Engineer: The target is large ribosomal subunit protein bL21: MFAVIKTGGKQYRVAANDVLTIEKLEVVAGDTVEFTEVLVIGEGADAAIGAPFVKGASVKAEVVEHNRGKKVIAFKKRRRQNSKRSRGHRQHHTVVRITDIVAAK

The starting minibinder is: SLAERRRRVREMFEFLRAKLALLRRMVLESARRGELSEAELDYFLRESFKALRILAMELSAPEDRRRAVAFIRRGLRRIRREGLAEIRRAQ

A model of the two together, with the target as the first chain:
Amino acid sequence: MFAVIKTGGKQYRVAANDVLTIEKLEVVAGDTVEFTEVLVIGEGADAAIGAPFVKGASVKAEVVEHNRGKKVIAFKKRRRQNSKRSRGHRQHHTVVRITDIVAAK
Amino acid sequence: SLAERRRRVREMFEFLRAKLALLRRMVLESARRGELSEAELDYFLRESFKALRILAMELSAPEDRRRAVAFIRRGLRRIRREGLAEIRRAQ
């Protein structure tokens, strides 16, 4: 059983017990989270696809930790501060373990 | 094995055909009800492309991946054209 979920503007193919790094969520380690934006769910050729999301489907995960990602420097540079070089910002990430993939109905 | 690879490619294209047909039906139905804007259509198709591409990338051969992605892109372009026409007709 697999799913394709959307979280933090990105999509991930997941299966039970997968550990993945996703865009930051406002959660703490040990929390359980539920992803309801499920684009695809099922097995093989019979997998359901949503429009855009499969109603009633969800993916549950346990929060493992937060990871600080590499600095991402947004390039817009001005030589004299007018087009200010963007200071590096850290993309914060959340590490989760997939616990359940719940099919619609 | 070559037979196994060929089977997976056939299964992938059958899946993609079926899902593009379903997506088309959903888009046209929503557009006819006045429940879909042009911006929402573009968002929906962009997300659908990303999801289907993730699955197509599971094919082992690069040539098969490219064929599958091209097939997805052509199908979604057709859906976009038909969806825009229906949205504009409902206005």

Analyst: All structures and outcomes here are computed predictions, not experimental measurements.

Engineer: For the first round, tell me what the binder edit F15K does to affinity for the target.

Analyst: It leaves predicted affinity just as poor. With either phenylalanine or lysine at this position in helix 1, the binder has no reliable placement on the target. The start remains the reference, the design each edit builds on.

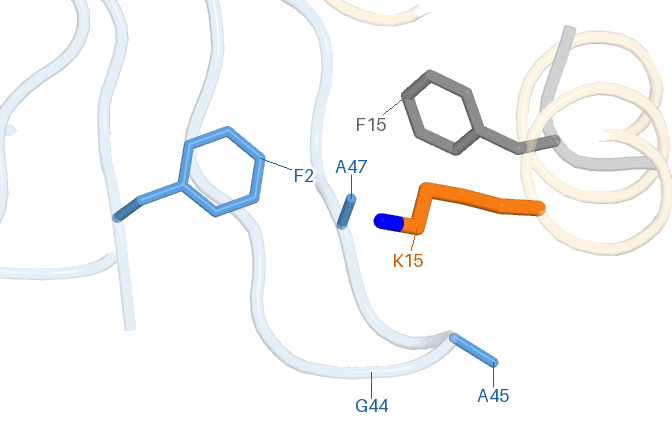
F15K, with the old side chain in gray, the new one in orange, and target Phe2, Gly44, Ala45 and Ala47 in blue. Each close-up shows one of several predicted models, with close polar atoms joined by dashes; the discussion ignores those that don't recur across predictions.

Engineer: Which direction does binding move with E58V?

Analyst: Nowhere; the prediction stays equally poor. Trading an acid in helix 2 for a small hydrophobic side chain leaves the docking uncertain, and the edit is dropped.

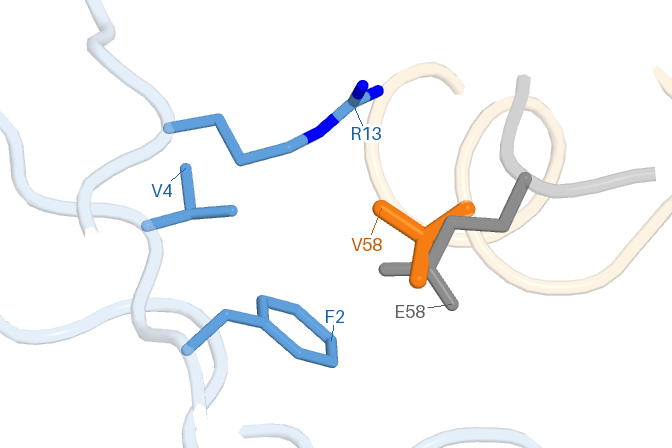
E58V near target Phe2, Val4 and Arg13, with the old binder laid onto the new pose.

Engineer: Suppose someone swaps in K19I+E47Y. Would that be an upgrade for binding?

Analyst: No, it is predicted to be a wash. Helices 1 and 2 each lose a charge, but there are still no trustworthy contacts to interpret. The reference stays.

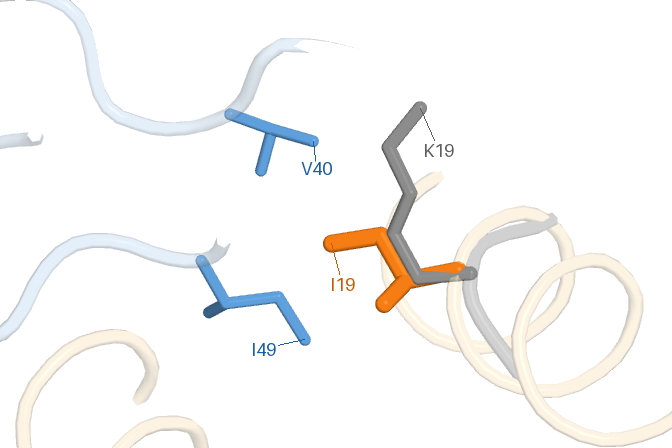
K19I near target Val40 and Ile49, with the old binder superimposed on the new pose.

Engineer: Can you tell me whether L23Y damages the interface?

Analyst: No, predicted binding holds at the same poor level. A larger, aromatic side chain here in helix 1 does not settle where the binder sits, so it keeps Leu23.

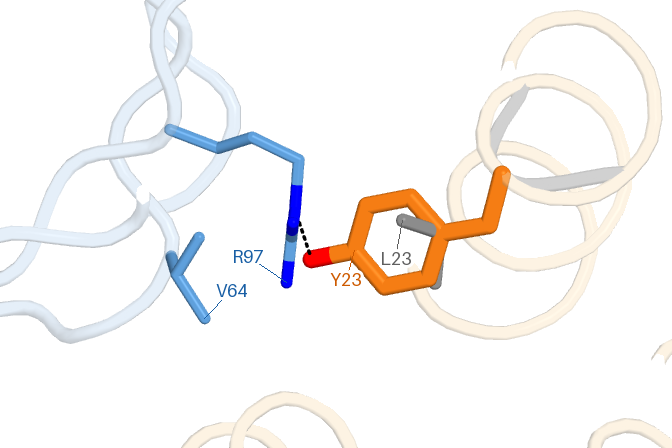
L23Y near target Val64 and Arg97, with the old binder overlaid on the new pose.

Engineer: Summarise the binding consequence of F44I.

Analyst: Greatly enhanced binding, as modelled. The binder now takes a definite position, with its Ile44 in helix 2 resting against Ala51 and Pro52 in a target loop. Both side chains are hydrophobic, so shape is the likely reason: isoleucine may fit where the phenyl ring is too bulky. This variant becomes the reference.

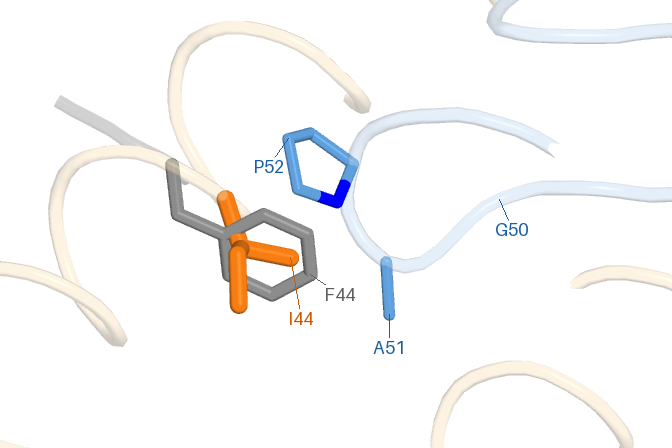
F44I beside target Gly50, Ala51 and Pro52.

Engineer: I'm planning to introduce M26Y. What happens to binding?

Analyst: Predicted binding decreases sharply. Binder Met26, in helix 1, lies against target Ile49 and Ala51, whereas tyrosine reaches only the latter. Binder Tyr43 also loses its hydrogen bond to target Lys6, and binder Ile44 and Lys50 lose their packing against target Pro52 and Gln11, respectively.

New contacts, including hydrogen bonds from binder Lys19 to the target backbone, do not compensate. Flexible methionine probably follows this loop better than a rigid ring can, and it stays.

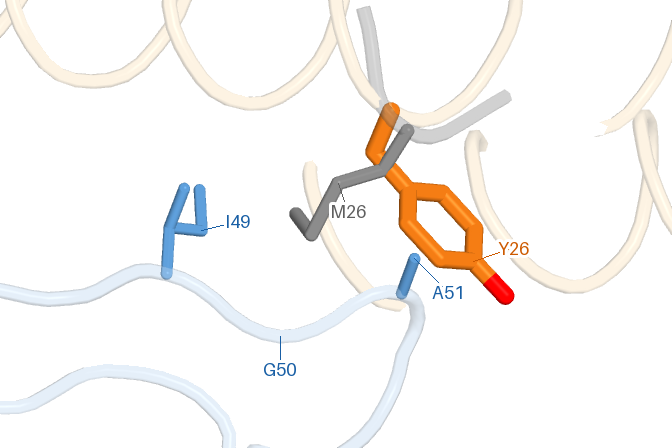
M26Y beside target Ile49, Gly50 and Ala51.

Engineer: What does K19L+K50E do to affinity?

Analyst: It raises predicted affinity slightly. Each new residue keeps the old partners: target Ala47 and Ile49 for binder Leu19, and target Gln11 for binder Glu50 in helix 2. Elsewhere, binder Phe15, Glu47 and Ile54 gain contacts with target Ala47, Pro52 and Arg13, respectively.

Leucine plausibly suits its nonpolar neighbours, and glutamate may suit a region bearing target Lys6 and Arg13, but the two effects cannot be separated. Both edits enter the reference.

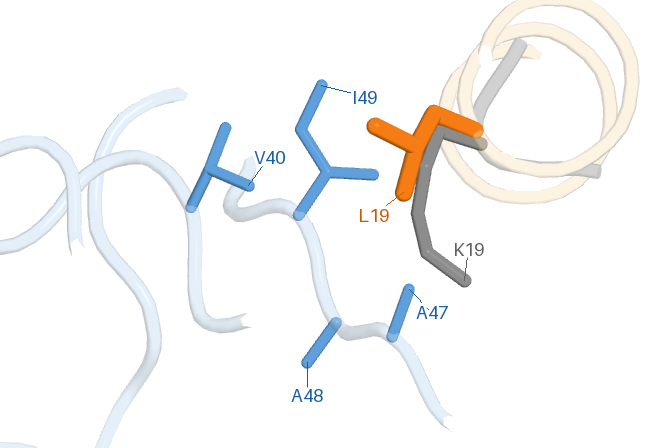
K19L among target Val40, Ala47, Ala48 and Ile49.

Engineer: Which way does binding move with L19I+E50H?

Analyst: It stays roughly flat in the prediction. Binder Ile19 keeps target Ile49 and exchanges target Ala47 for Ala48, while binder His50 only grazes target Gln11. Other packing is both gained and lost, so the changes may cancel. Neither edit is kept.

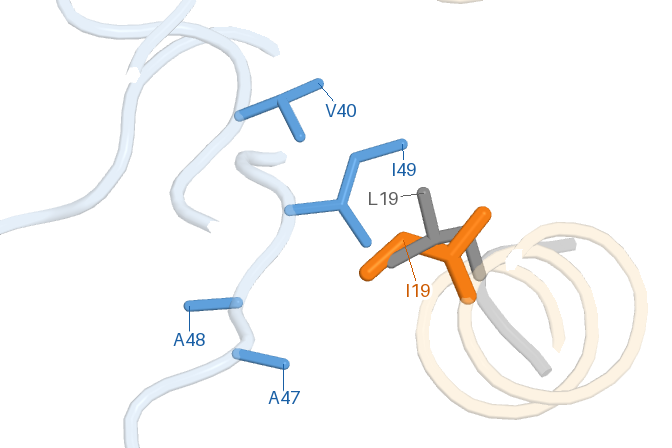
L19I among target Val40, Ala47, Ala48 and Ile49.

Engineer: Would swapping in L19Y+M26Y be an upgrade?

Analyst: No, a large predicted downgrade. Binder Tyr19 hydrogen-bonds to the backbone of target Leu39 and meets target Val40 and Ile49, giving up Ala47. Binder Tyr26 misses target Gly50, which methionine touches. Binder Leu23 and Leu52 also part from target Ala51 and Ile49, respectively.

Two rings may crowd the loop, but M26Y is already costly alone, so this round cannot show that L19Y is harmful. The reference stands.

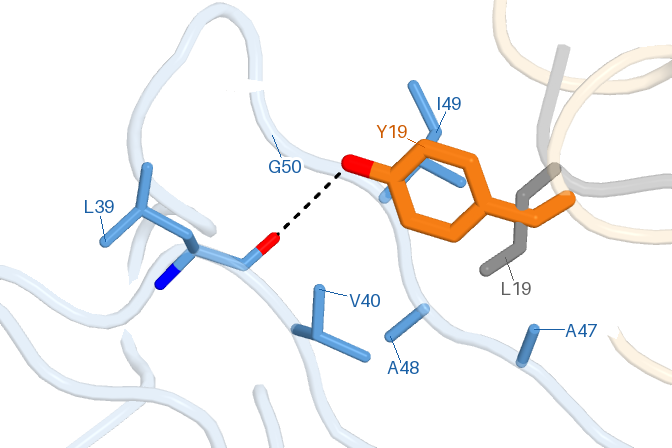
L19Y with target Leu39, Val40 and Ala47 through Gly50.

Engineer: Does F15T+L23K damage the interface?

Analyst: Yes, binding is expected to suffer. Binder Phe15 covers target Phe2 and Ala47, while the shorter threonine touches only target Gly44. Binder position 23 leaves target Ala51, and the lysine instead meets target Ile49 and hydrogen-bonds to the backbone of Gly50. Binder Glu47 also loses target Pro52. Reduced hydrophobic cover may outweigh the new bond, though either edit could be responsible. Both are dropped.

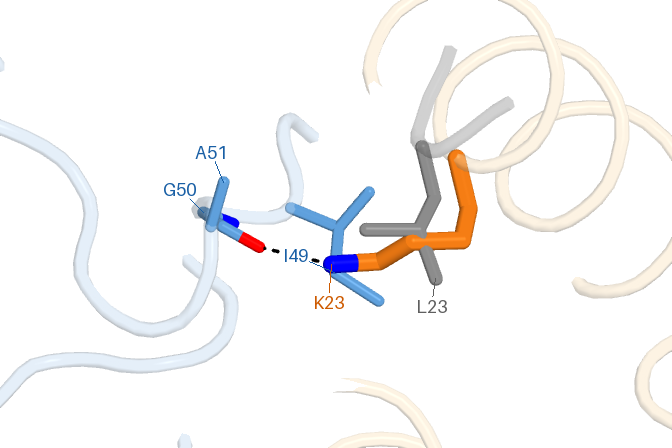
L23K beside target Ile49, Gly50 and Ala51.

Engineer: Summarise what I79M means for binding.

Analyst: Essentially unaltered binding is predicted. Neither side chain at this helix 3 position keeps in contact with the target, which probably explains the indifference. The binder retains Ile79.

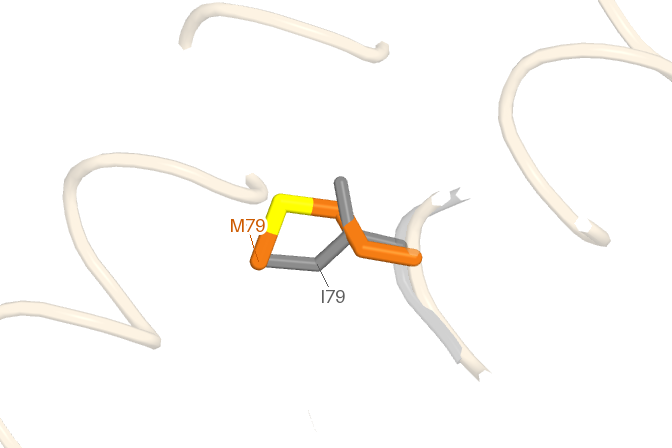
I79M, with no target residue close enough to be drawn.

Engineer: If I introduce A85E, what happens to binding?

Analyst: Computed binding stays about where it is. This site is also in helix 3, and the added charge, like the alanine, finds no lasting partner on the target. The reference is unchanged.

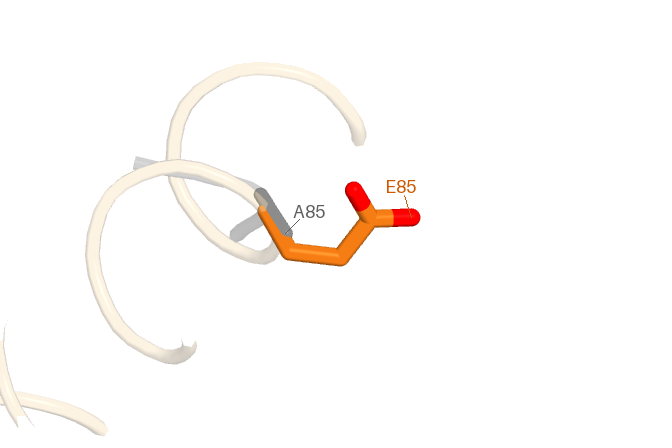
A85E, with no target residue near enough to show.

Engineer: Tell me what F15M+L22K does to affinity.

Analyst: It raises modelled affinity slightly. Binder Met15 keeps target Phe2 and touches target Gly44 in place of Ala47. Further along helix 1, position 22 gives up packing against target Ile49, and the lysine hydrogen-bonds to the backbone of target Ala45 and Ala47. Binder Ala18 gains target Ala45, and binder Leu19 adds target Val40 and Ala48.

Lysine's amine suits exposed loop carbonyls and may help seat the helix, but neither edit is tested alone. Both join the reference.

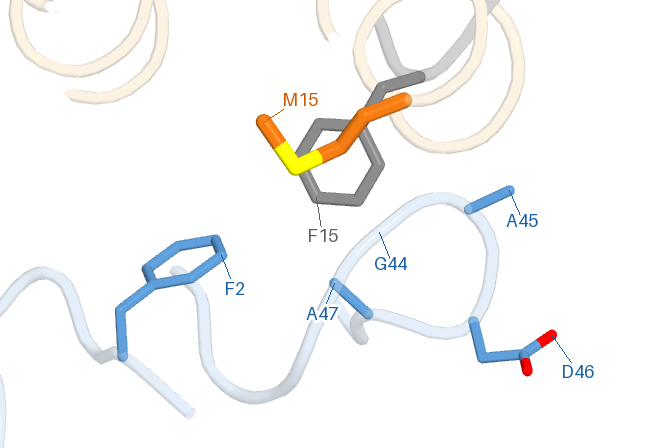
F15M with target Phe2 and Gly44 through Ala47.

Engineer: In which direction does E50N+L55D move binding?

Analyst: Probably downward, though the prediction leaves some doubt. Binder Leu55, in helix 2, lies against target Phe2, Val4 and Arg13. Aspartate keeps target Phe2 and forms a salt bridge with Arg13, but loses Val4, while binder Asn50 hardly reaches target Gln11. Putting a charge on a hydrophobic patch may cost more than the bridge returns, although E50N could contribute too. Neither is carried forward.

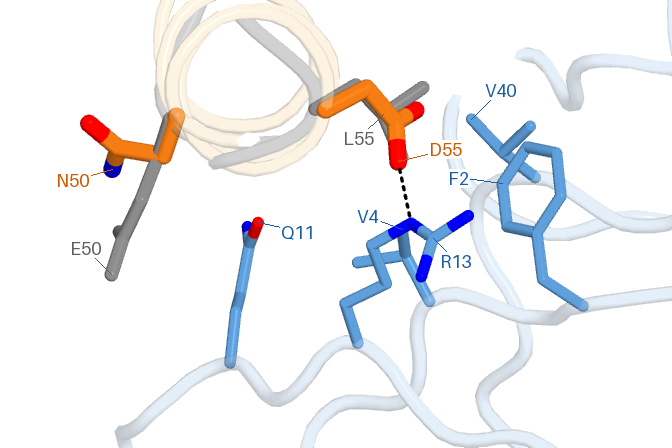
E50N+L55D with target Phe2, Val4, Gln11, Arg13 and Val40.

Engineer: Suppose someone swaps in K22R+L52M. Is that an upgrade?

Analyst: No, more of a wash in the prediction. Binder Arg22 keeps lysine's hydrogen bonds to the backbone of target Ala45 and Ala47, and also leans on target Asp46. In helix 2, binder Met52 only brushes target Ile49, where leucine makes firmer contact. The edits may each be neutral or may offset each other, and the reference stays.

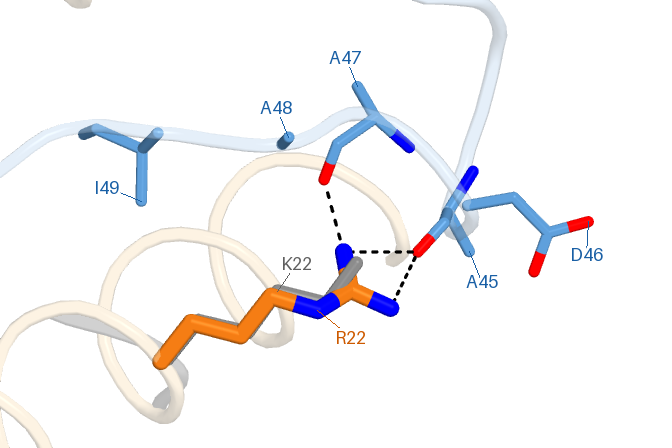
K22R beside target Ala45 through Ile49.

Engineer: Which design comes out best overall?

Analyst: The one carrying F15M+K19L+L22K+F44I+K50E, which has a confidently modelled interface and is predicted to bind far better than the start.

Its sequence is: SLAERRRRVREMFEMLRALLAKLRRMVLESARRGELSEAELDYILRESFEALRILAMELSAPEDRRRAVAFIRRGLRRIRREGLAEIRRAQ

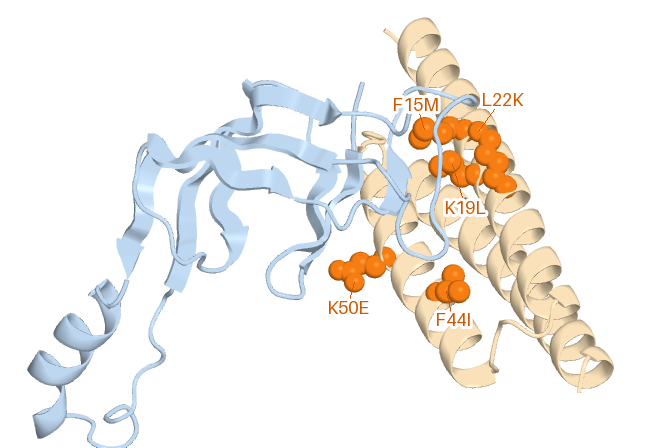
The whole final complex, with the target in pale blue, the binder in pale orange and the side chains that differ from the start as orange spheres.

Engineer: What does this target want from a binder?

Analyst: The predictions favor nonaromatic hydrophobic side chains along the target loop from Ala47 to Pro52. The clearest cases are binder Ile44 and Met26, supported by Leu19, Leu23 and Leu52. Nearby, binder Met15 covers target Phe2, and a long hydrogen-bond donor at binder position 22, lysine or arginine, reaches the loop's backbone.

On the target's strands, the favored design combines nonpolar packing with acids. Binder Ala51 and Leu55 cover target Val4, and binder Glu50 and Ile54 rest against target Gln11. Binder Glu47 and Glu58 form salt bridges with target Lys6 and Arg13, respectively, though no round isolates the value of those bridges.

The predictions argue against phenylalanine at binder position 44 and tyrosine at 26. More tentatively, because the edits come in pairs, they disfavor threonine at 15 with lysine at 23, and asparagine at 50 with aspartate at 55. The helix 3 edits make little difference; helices 1 and 2 carry the modelled interface.